Researcher: The starting design is a nanobody against Pal, a bacterial peptidoglycan-associated lipoprotein.

The target sequence is: MVYFAYDKSIITTAFGEVIQKNYEWITENPDVQIQLEGHCDERGTNEYNLALGERRAKAVFDYLISLGASPSQFSLVSFGEERPADQGSNEVAWRKNRRVEFTRL

The nanobody sequence is: EVQLVESGGGLVQPGGSLRLSCTTSTSLSSILAMGWYRQAPGKQRELVASIISSGFTNYADSMKGRFTISRDNARNTVFLEMNNLTTEDTAVYYCNAAVLPRGEPMKNYWGQGTQVTVSS

Computed backbone of the complex, before any changes:
């Protein structure tokens, strides 16, 4: 999981290390297809959050490509605010929801 | 729907050069990534080079220094310049476009392929 601050799609150094570990596994498993899923907390419109989730997924994708990953090994999708990890309306829940998930297809 | 048309393949002698072109039916600015892949007889399709929307390029290790990917946004065209070709470069070369439509999963589009044959 890569996590984001409110209304941001910037990859921090700590989460750069998460992406690096996933990259290493991904290159060792070239036949596996990986879906990058962008997610947001509930604040804002559905349309806004759909776009924000896309930007988050794209940021992780671009990072993986910069490490040397093949674009064709990935699928990207945004769920916006529609797939919360925690349904609460508070910062504890919102932090868990502002994320990009790596899903094996 | 995104259509991709490759051109520029053909027969070339070892040490020779070719320039492949891939023209898209949509603006390159709306495309997440473009790439060139190749498949030789009896082998798996492999990445040759890719270029993402920011302009960052990536190359398979064996192609570094010999191949160059570039784009012309005005003509919706991505190029692959291939130099110092060897018989091991003989393959069908495919253009790929990765598109992320609003509200839909990423989609990959592939061209029909263009044959590159390196033979003395």
């Amino acid at each position: 999981m890569v996590y984001f601050a409110y209304d941001k799609s910037i990859i921090t150094t700590a989460f750069g290390e998460v992406i690096q570990k996933n990259y290493e596994w991904i290159t060792e498993n070239p036949d596996v297809q990986i879906q990058l899923e962008g997610h947001c907390d509930e604040r804002g419109t559905n349309e806004y959050n759909l776009a924000l989730g896309e930007r988050r997924a794209k940021a992780v994708f671009d990072y993986l490509i910069s490490l040397g990953a093949s674009p064709s090994q990935f699928s990207l999708v945004s769920f916006g605010e529609e797939r919360p990890a925690d349904q609460g309306s508070n910062e504890v829940a919102w932090r868990k929801n502002r994320r990009v998930e790596f899903t094996r297809l | 729907e995104v259509q991709l048309v490759e051109s520029g393949g053909g027969l070339v002698q070892p040490g020779g050069s070719l320039r492949l072109s891939c023209t898209t039916s949509t603006s390159l600015s709306s495309i997440l990534a473009m790439g060139w892949y190749r498949q030789a007889p009896g082998k798996q399709r492999e990445l040759v080079a890719s270029i993402i929307s920011s302009g960052f390029t990536n190359y398979a290790d064996s192609m570094k220094g010999r191949f160059t990917i570039s784009r012309d946004n005005a003509r919706n065209t991505v190029f692959l310049e291939m130099n110092n070709l060897t018989t091991e470069d003989t393959a069908v070369y495919y253009c790929n476009a990765a598109v992320l439509p609003r509200g839909e999963p990423m989609k990959n589009y592939w061209g029909q392929g263009t044959q590159v044959t390196v033979s003395s």

How does it sit?

Modeller: Nothing here has been measured: the structures and all effects on binding are computed. Numbering runs sequentially along each chain, without an antibody scheme.

The nanobody covers a helix and the neighbouring strand of Pal. In CDR1, L32 rests on Pal's K58, and A33 on its F61 and P71. CDR2 follows the helix towards Pal's S66 and the loop beyond. CDR3 reaches Pal's E54 and runs along the strand at L76 and V77. Framework residues join in, with Y37 hydrogen bonding to Pal's S72 and L47 lying against its S70. This design is our first reference.

Researcher: What happens with the mutations L32S, S53R and G103K?

Modeller: The candidate ranks far worse, and no reliable pose emerges. In the reference, L32 and S53 both meet Pal's K58, while the backbone of G103 hydrogen bonds to Pal's E54. Serine offers less packing surface, and arginine brings positive charge towards a lysine. Either could hurt, as could giving up glycine's flexibility.

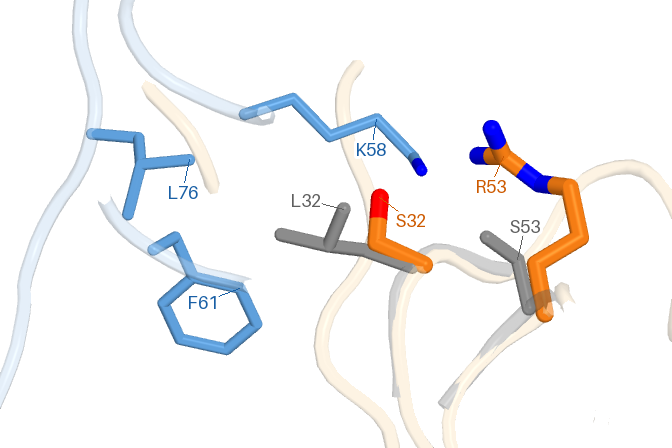
L32S and S53R, overlaid on the reference pose near Pal's K58, F61 and L76, with old side chains gray, new ones orange and target residues blue. Each close-up shows one of several predicted models, with close polar atoms joined by dashes; the discussion ignores those that don't recur across predictions.

Researcher: And L32M, I52Y and P105M?

Modeller: The calculation strongly disfavors them and cannot place the nanobody with confidence. Besides changing L32, they replace I52, which lies on Pal's D62 and I65, and P105, which lies on its V77. Tyrosine may be too bulky against the helix, but the effects cannot be separated.

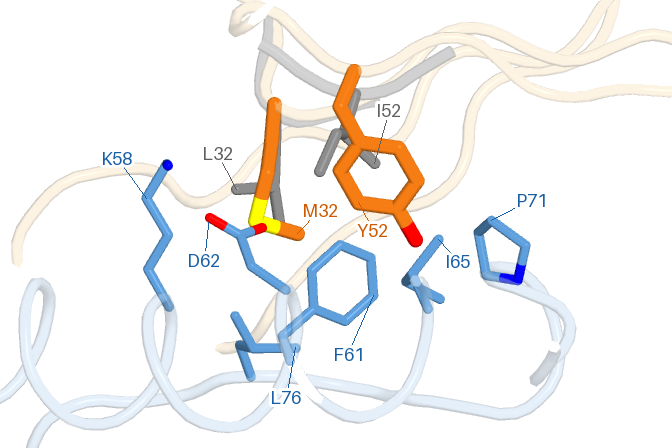
I52Y and L32M, overlaid on the reference pose near Pal's K58, F61, D62 and I65.

Researcher: How about R102E with P105G?

Modeller: That pair comes out far behind, with an uncertain pose. R102 in CDR3 forms a salt bridge with Pal's E54, so glutamate would turn attraction into repulsion. Glycine at 105 also removes the ring that touches Pal's V77 and may loosen the loop.

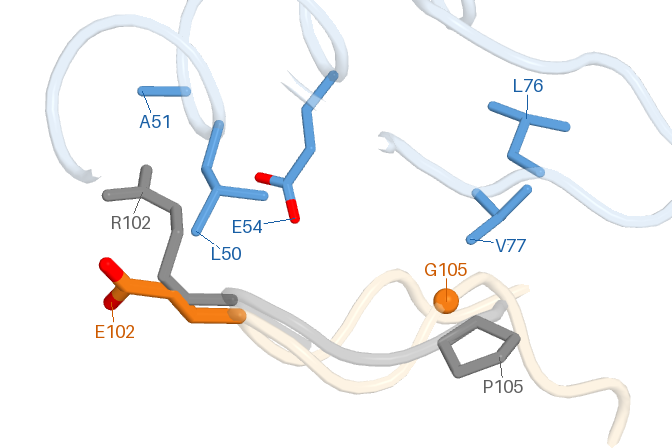
R102E and P105G beside Pal's A51, E54 and V77.

Researcher: What of S50Y with R102L?

Modeller: It ranks worse, and its placement is unreliable. The small S50 in CDR2 sits against Pal's P71, where a tyrosine may not fit. Leucine at 102 could still cover Pal's A51 but has no polar group to offer E54.

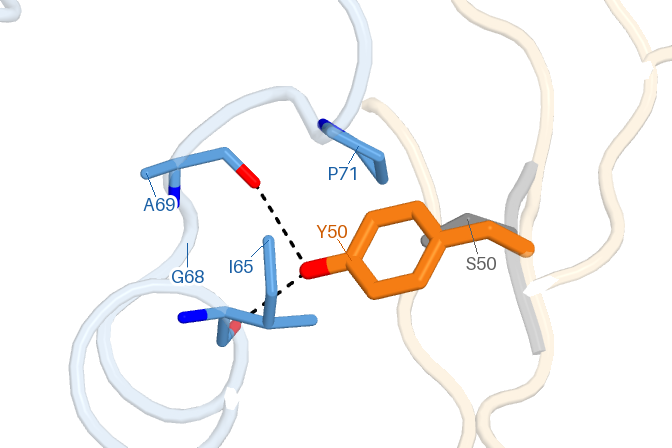
S50Y near Pal's I65, A69 and P71.

Researcher: Suppose we make I52L, S53R and M106I.

Modeller: The prediction puts that far behind, without a settled pose. M106 in CDR3 lies on Pal's S75 and L76 and makes a backbone hydrogen bond with L76. Isoleucine branches close to the backbone and might disturb that pairing. However, arginine again faces Pal's K58, and leucine reshapes the contact at 52, so the cause is open.

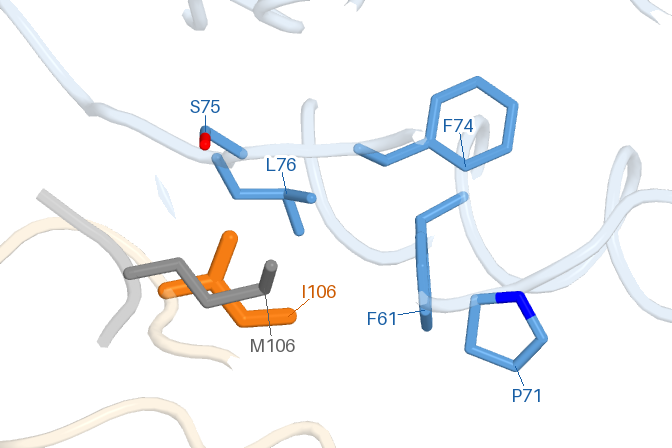
M106I near Pal's F74, S75 and L76.

Researcher: What do L32M and F56Y do?

Modeller: They rank about level with the reference. M32 keeps the contact with Pal's K58 and extends to F61 and L76. In CDR2, Y56 rests on Pal's S66 as the phenylalanine does and adds a hydrogen bond to its backbone. The nanobody's M106 also reaches Pal's F61 and F74. These extra contacts bring no clear predicted gain, and the reference stays.

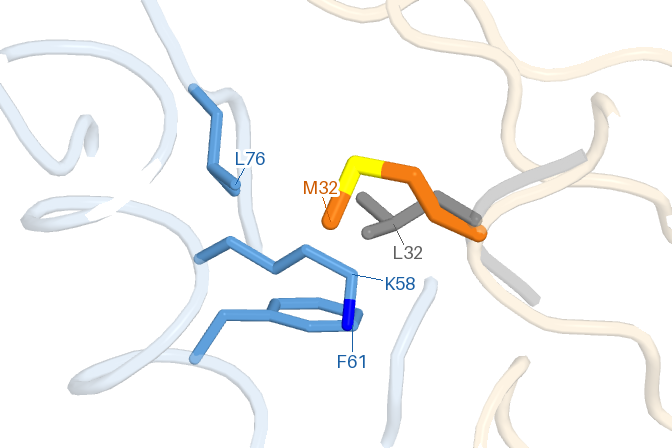
L32M beside Pal's K58, F61 and L76.

Researcher: And A33R with N58G?

Modeller: The candidate is heavily disfavored, and no dependable pose is found. A33 tucks against Pal's F61 and P71, a nonpolar spot that probably has little room for a long, charged side chain. Glycine also removes the CDR2 asparagine that hydrogen bonds to the backbone of Pal's G68.

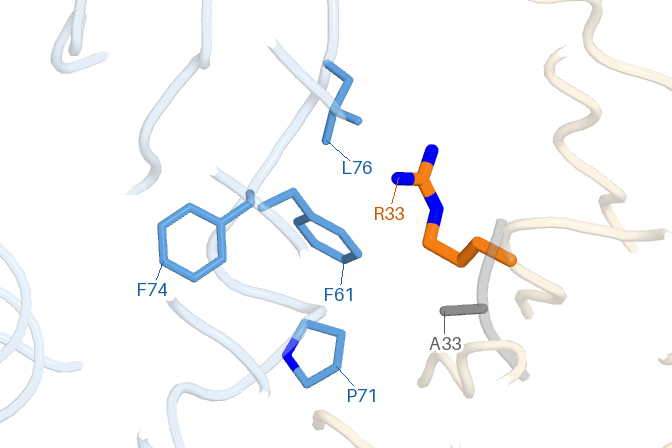
A33R near Pal's F61 and P71.

Researcher: How do R102H and P105R fare?

Modeller: They rank better, and the candidate becomes the reference. H102 exchanges the salt bridge with Pal's E54 for a hydrogen bond, and touches L50 as well as A51. R105 keeps the contact with Pal's V77 and adds a hydrogen bond to Q35. Arginine plausibly suits this spot because its stem can cover the valine while its tip reaches a polar partner, though the gain belongs to the pair.

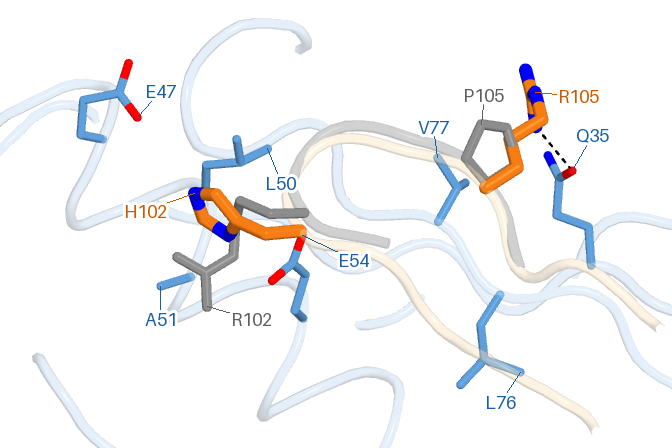
R102H and P105R with Pal's Q35, L50, A51, E54 and V77.

Researcher: From there, what about L32I and H102R?

Modeller: The ranking is essentially unchanged, so neither is kept. I32 touches Pal's K58 and F61, as leucine does in this reference. R102 only grazes Pal's E54, losing histidine's hydrogen bond and its contacts with L50 and A51. The contacts don't explain why that costs so little.

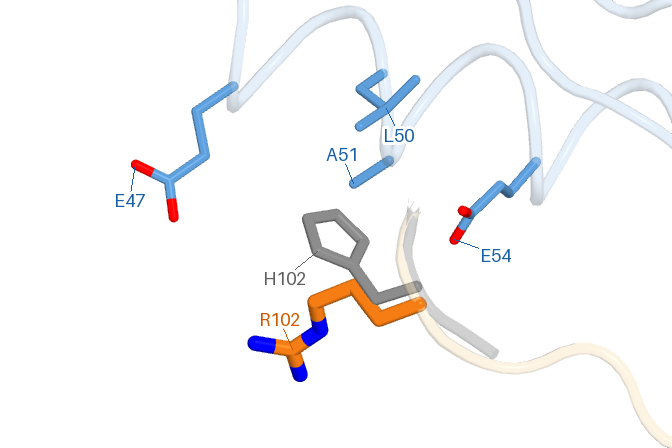
H102R near Pal's L50, A51 and E54.

Researcher: And S50R with P101L?

Modeller: This candidate falls far behind, with no trustworthy pose. Like tyrosine earlier, arginine puts a large side chain where serine meets Pal's P71, which suggests crowding. P101 hardly reaches Pal's E54, but its ring may help shape CDR3, so its loss could matter too.

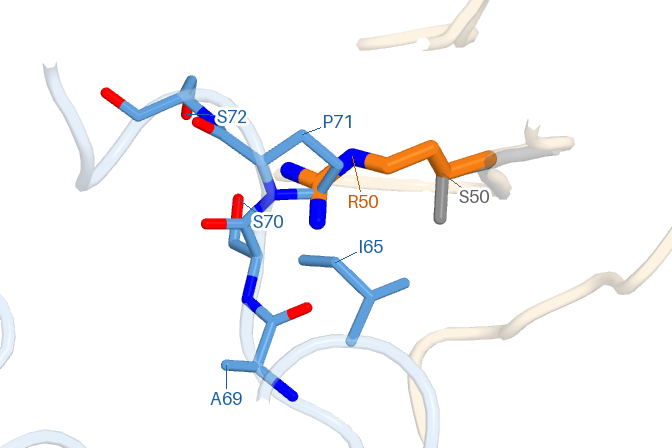
S50R, overlaid on the reference pose near Pal's S70, P71 and S72.

Researcher: What about S53D with M106G?

Modeller: The calculation favors them, and both pass into the new reference. D53 turns the hydrogen bond with Pal's K58 into a salt bridge, although it sits near the like charge of Pal's D62. G106 gives up methionine's packing but keeps the backbone bond with Pal's L76, which needs no side chain.

Elsewhere, the nanobody's L32 reaches Pal's L76, F56 reaches I65 and N108 reaches S72, while I52 loses touch with D62. Charge pairing and a resettled CDR3 are both plausible reasons for the gain.

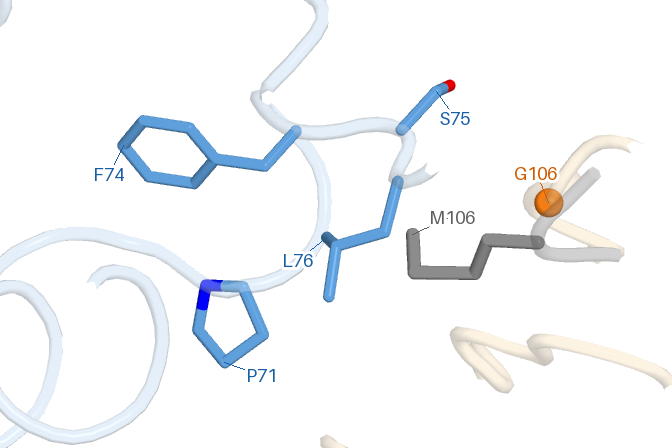
M106G beside Pal's F74, S75 and L76.

Researcher: How does A33W with L100Y compare?

Modeller: It ranks much worse, and the pose is unresolved. Tryptophan probably overfills alanine's place against Pal's F61 and P71. L100 in CDR3 lies on Pal's E54 and L76, and tyrosine would add a ring and a hydroxyl there, but this pair cannot tell us how that fares alone.

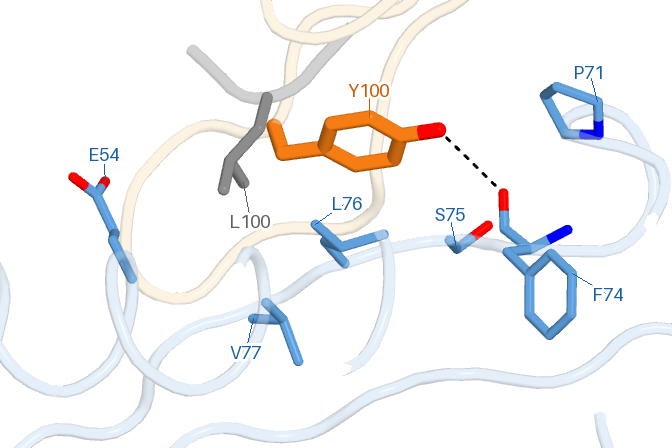
L100Y near Pal's E54, L76 and V77.

Researcher: And D53R with R105P?

Modeller: They come out far behind, again without a reliable pose. Arginine replaces the partner of Pal's K58 with a like charge, and proline cannot make the hydrogen bond to Pal's Q35. Every candidate with R53 so far has fared very poorly, which fits repulsion, though it always has other mutations alongside.

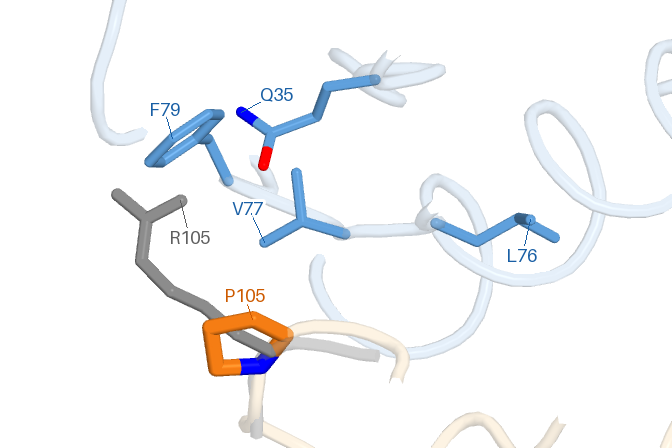
R105P near Pal's Q35 and V77.

Researcher: What follows from F56G, G103L and R105F?

Modeller: The calculation strongly disfavors the set and leaves its placement uncertain. F56 would no longer cover Pal's I65 and S66, and phenylalanine at 105 cannot hydrogen bond to Q35. G103 meets Pal's E54 through its backbone, so leucine, like lysine before, may hinder a turn that suits glycine.

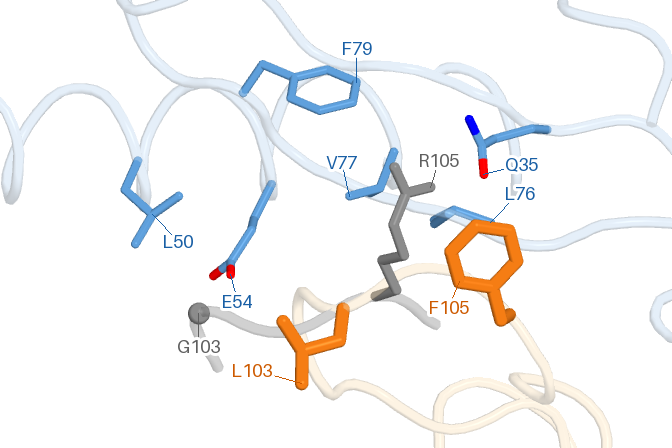
R105F and G103L, overlaid on the reference pose near Pal's Q35, E54 and V77.

Researcher: What about L32I, F56N and L100F?

Modeller: That candidate comes out ahead in the prediction and becomes the reference. I32 touches Pal's F61 in addition to K58 and L76. F100 keeps leucine's contacts with Pal's E54 and L76 and extends to V77. N56 gives up Pal's I65 and S66 and finds no lasting partner, while the nanobody's I52 regains D62. Fuller nonpolar coverage between helix and strand may outweigh the loss at 56, although no single mutation can take the credit.

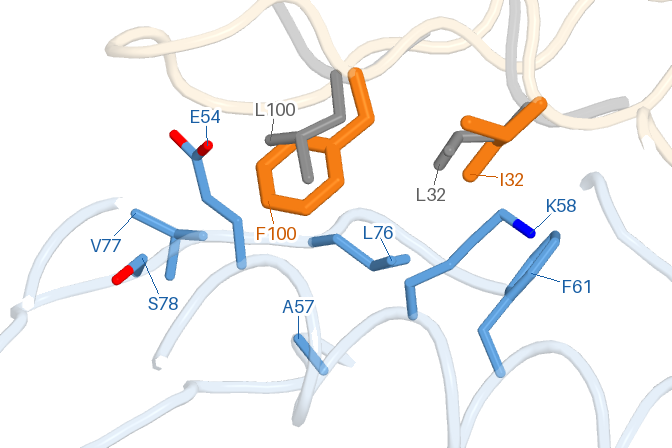
L100F and L32I against Pal's E54, K58, F61, L76 and V77.

Researcher: Suppose we restore starting residues with H102R, R105P and G106M.

Modeller: The result ranks worse. R102 forms a salt bridge with Pal's E54 in place of histidine's hydrogen bond, and M106 adds packing on L76. But P105 loses the bond to Pal's Q35, and the nanobody's I32 and N108 lose L76 and S72 respectively. Since H102R made little difference alongside L32I, positions 105 and 106 are the likelier causes.

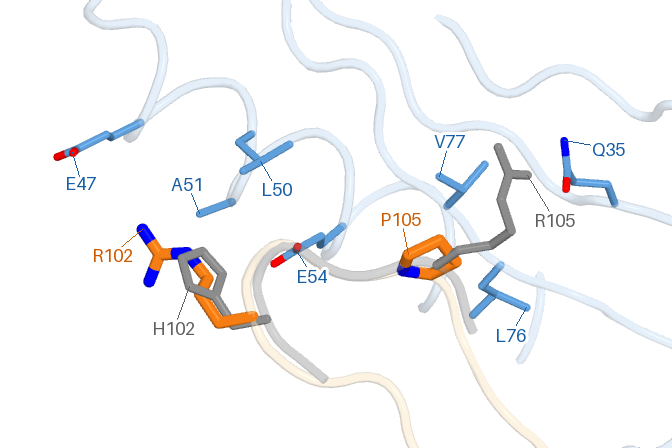
H102R and R105P with Pal's Q35, A51, E54 and V77.

Researcher: And I52M with F100V?

Modeller: It ranks far worse. M52 keeps isoleucine's contacts with Pal's D62 and I65 and adds F61. V100 reaches only Pal's L76, losing E54 and V77. That suggests valine is too short to span helix and strand, although methionine may carry a cost of its own.

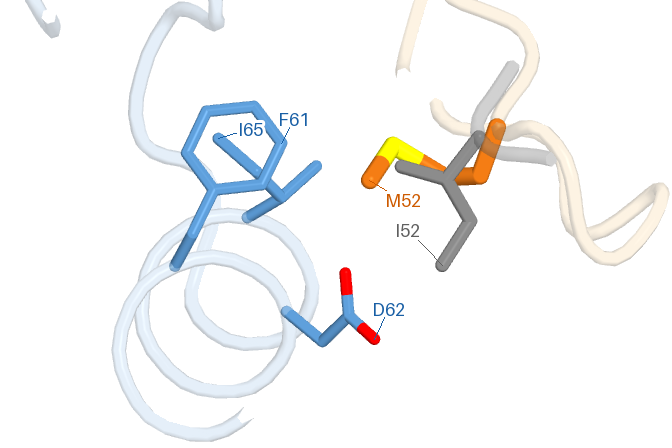
I52M beside Pal's F61, D62 and I65.

Researcher: How do I52K and N58M do?

Modeller: They land far behind the reference. I52's packing on Pal's D62 and I65 is gone, as is the hydrogen bond that N58 now makes to the backbone of I65. Neither new side chain holds a stable contact, and the nanobody's Y37 loses a hydrogen bond to Pal's S70. Lysine might seem a match for D62, but this spot appears to need nonpolar packing, and methionine cannot replace asparagine's amide.

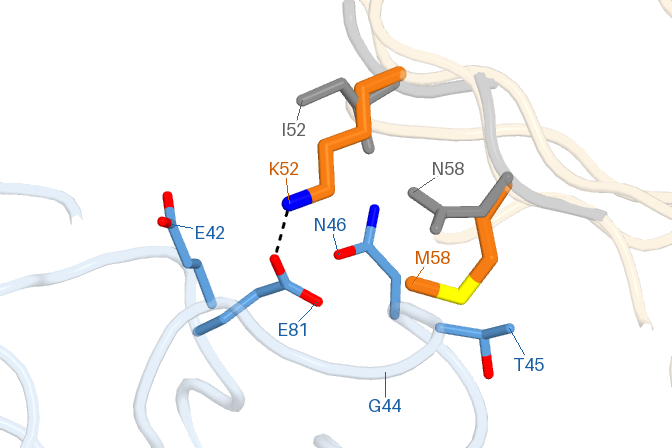
I52K and N58M, with the reference nanobody overlaid on the new pose, near Pal's E42, T45, N46 and E81.

Researcher: Which design is best overall?

Modeller: The one carrying L32I, S53D, F56N, L100F, R102H, P105R and M106G. It ranks far better than the start, and its predicted interface is confident, though whether it really binds is unknown.

Its sequence is: EVQLVESGGGLVQPGGSLRLSCTTSTSLSSIIAMGWYRQAPGKQRELVASIIDSGNTNYADSMKGRFTISRDNARNTVFLEMNNLTTEDTAVYYCNAAVFPHGERGKNYWGQGTQVTVSS

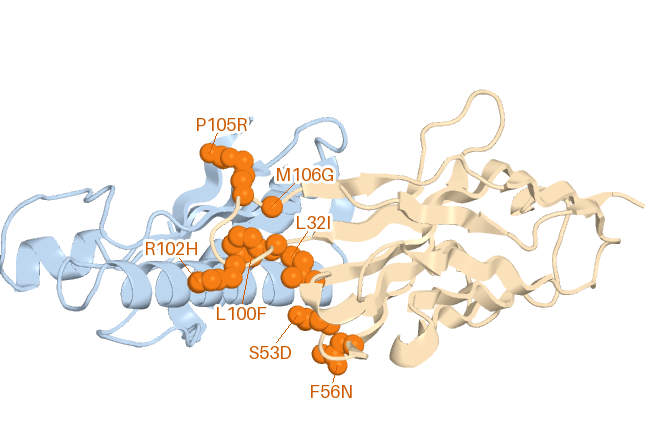
The final complex, with Pal pale blue, the nanobody pale orange and the side chains that differ from the start as orange spheres.

Researcher: So what does this target want from a binder?

Modeller: The predictions favor nonpolar coverage of Pal's helix and adjoining strand. That means a medium hydrophobic side chain at nanobody position 32 over K58, F61 and L76, isoleucine at 52 against D62 and I65, and phenylalanine at 100 spanning E54, L76 and V77. Small residues at 33 and 50 appear to leave room for Pal's P71.

Around that core they favor matched polar partners: aspartate at 53 for Pal's K58, histidine at 102 for E54, though arginine can rank similarly, and arginine at 105 for Q35. The nanobody's G103 and G106 make backbone bonds to Pal's E54 and L76, and its N58 bonds to the backbone of I65. Framework Y37, L47 and W110, with N108 from CDR3, hold the edge around Pal's S70 and S72. Position 56 seems not to need a contact.

The calculation disfavors candidates with bulk at 33, 50 or 103, arginine at 53, glutamate at 102 or valine at 100, and all those that replace I52 or N58. These mutations all came in combinations, so each warning is an inference.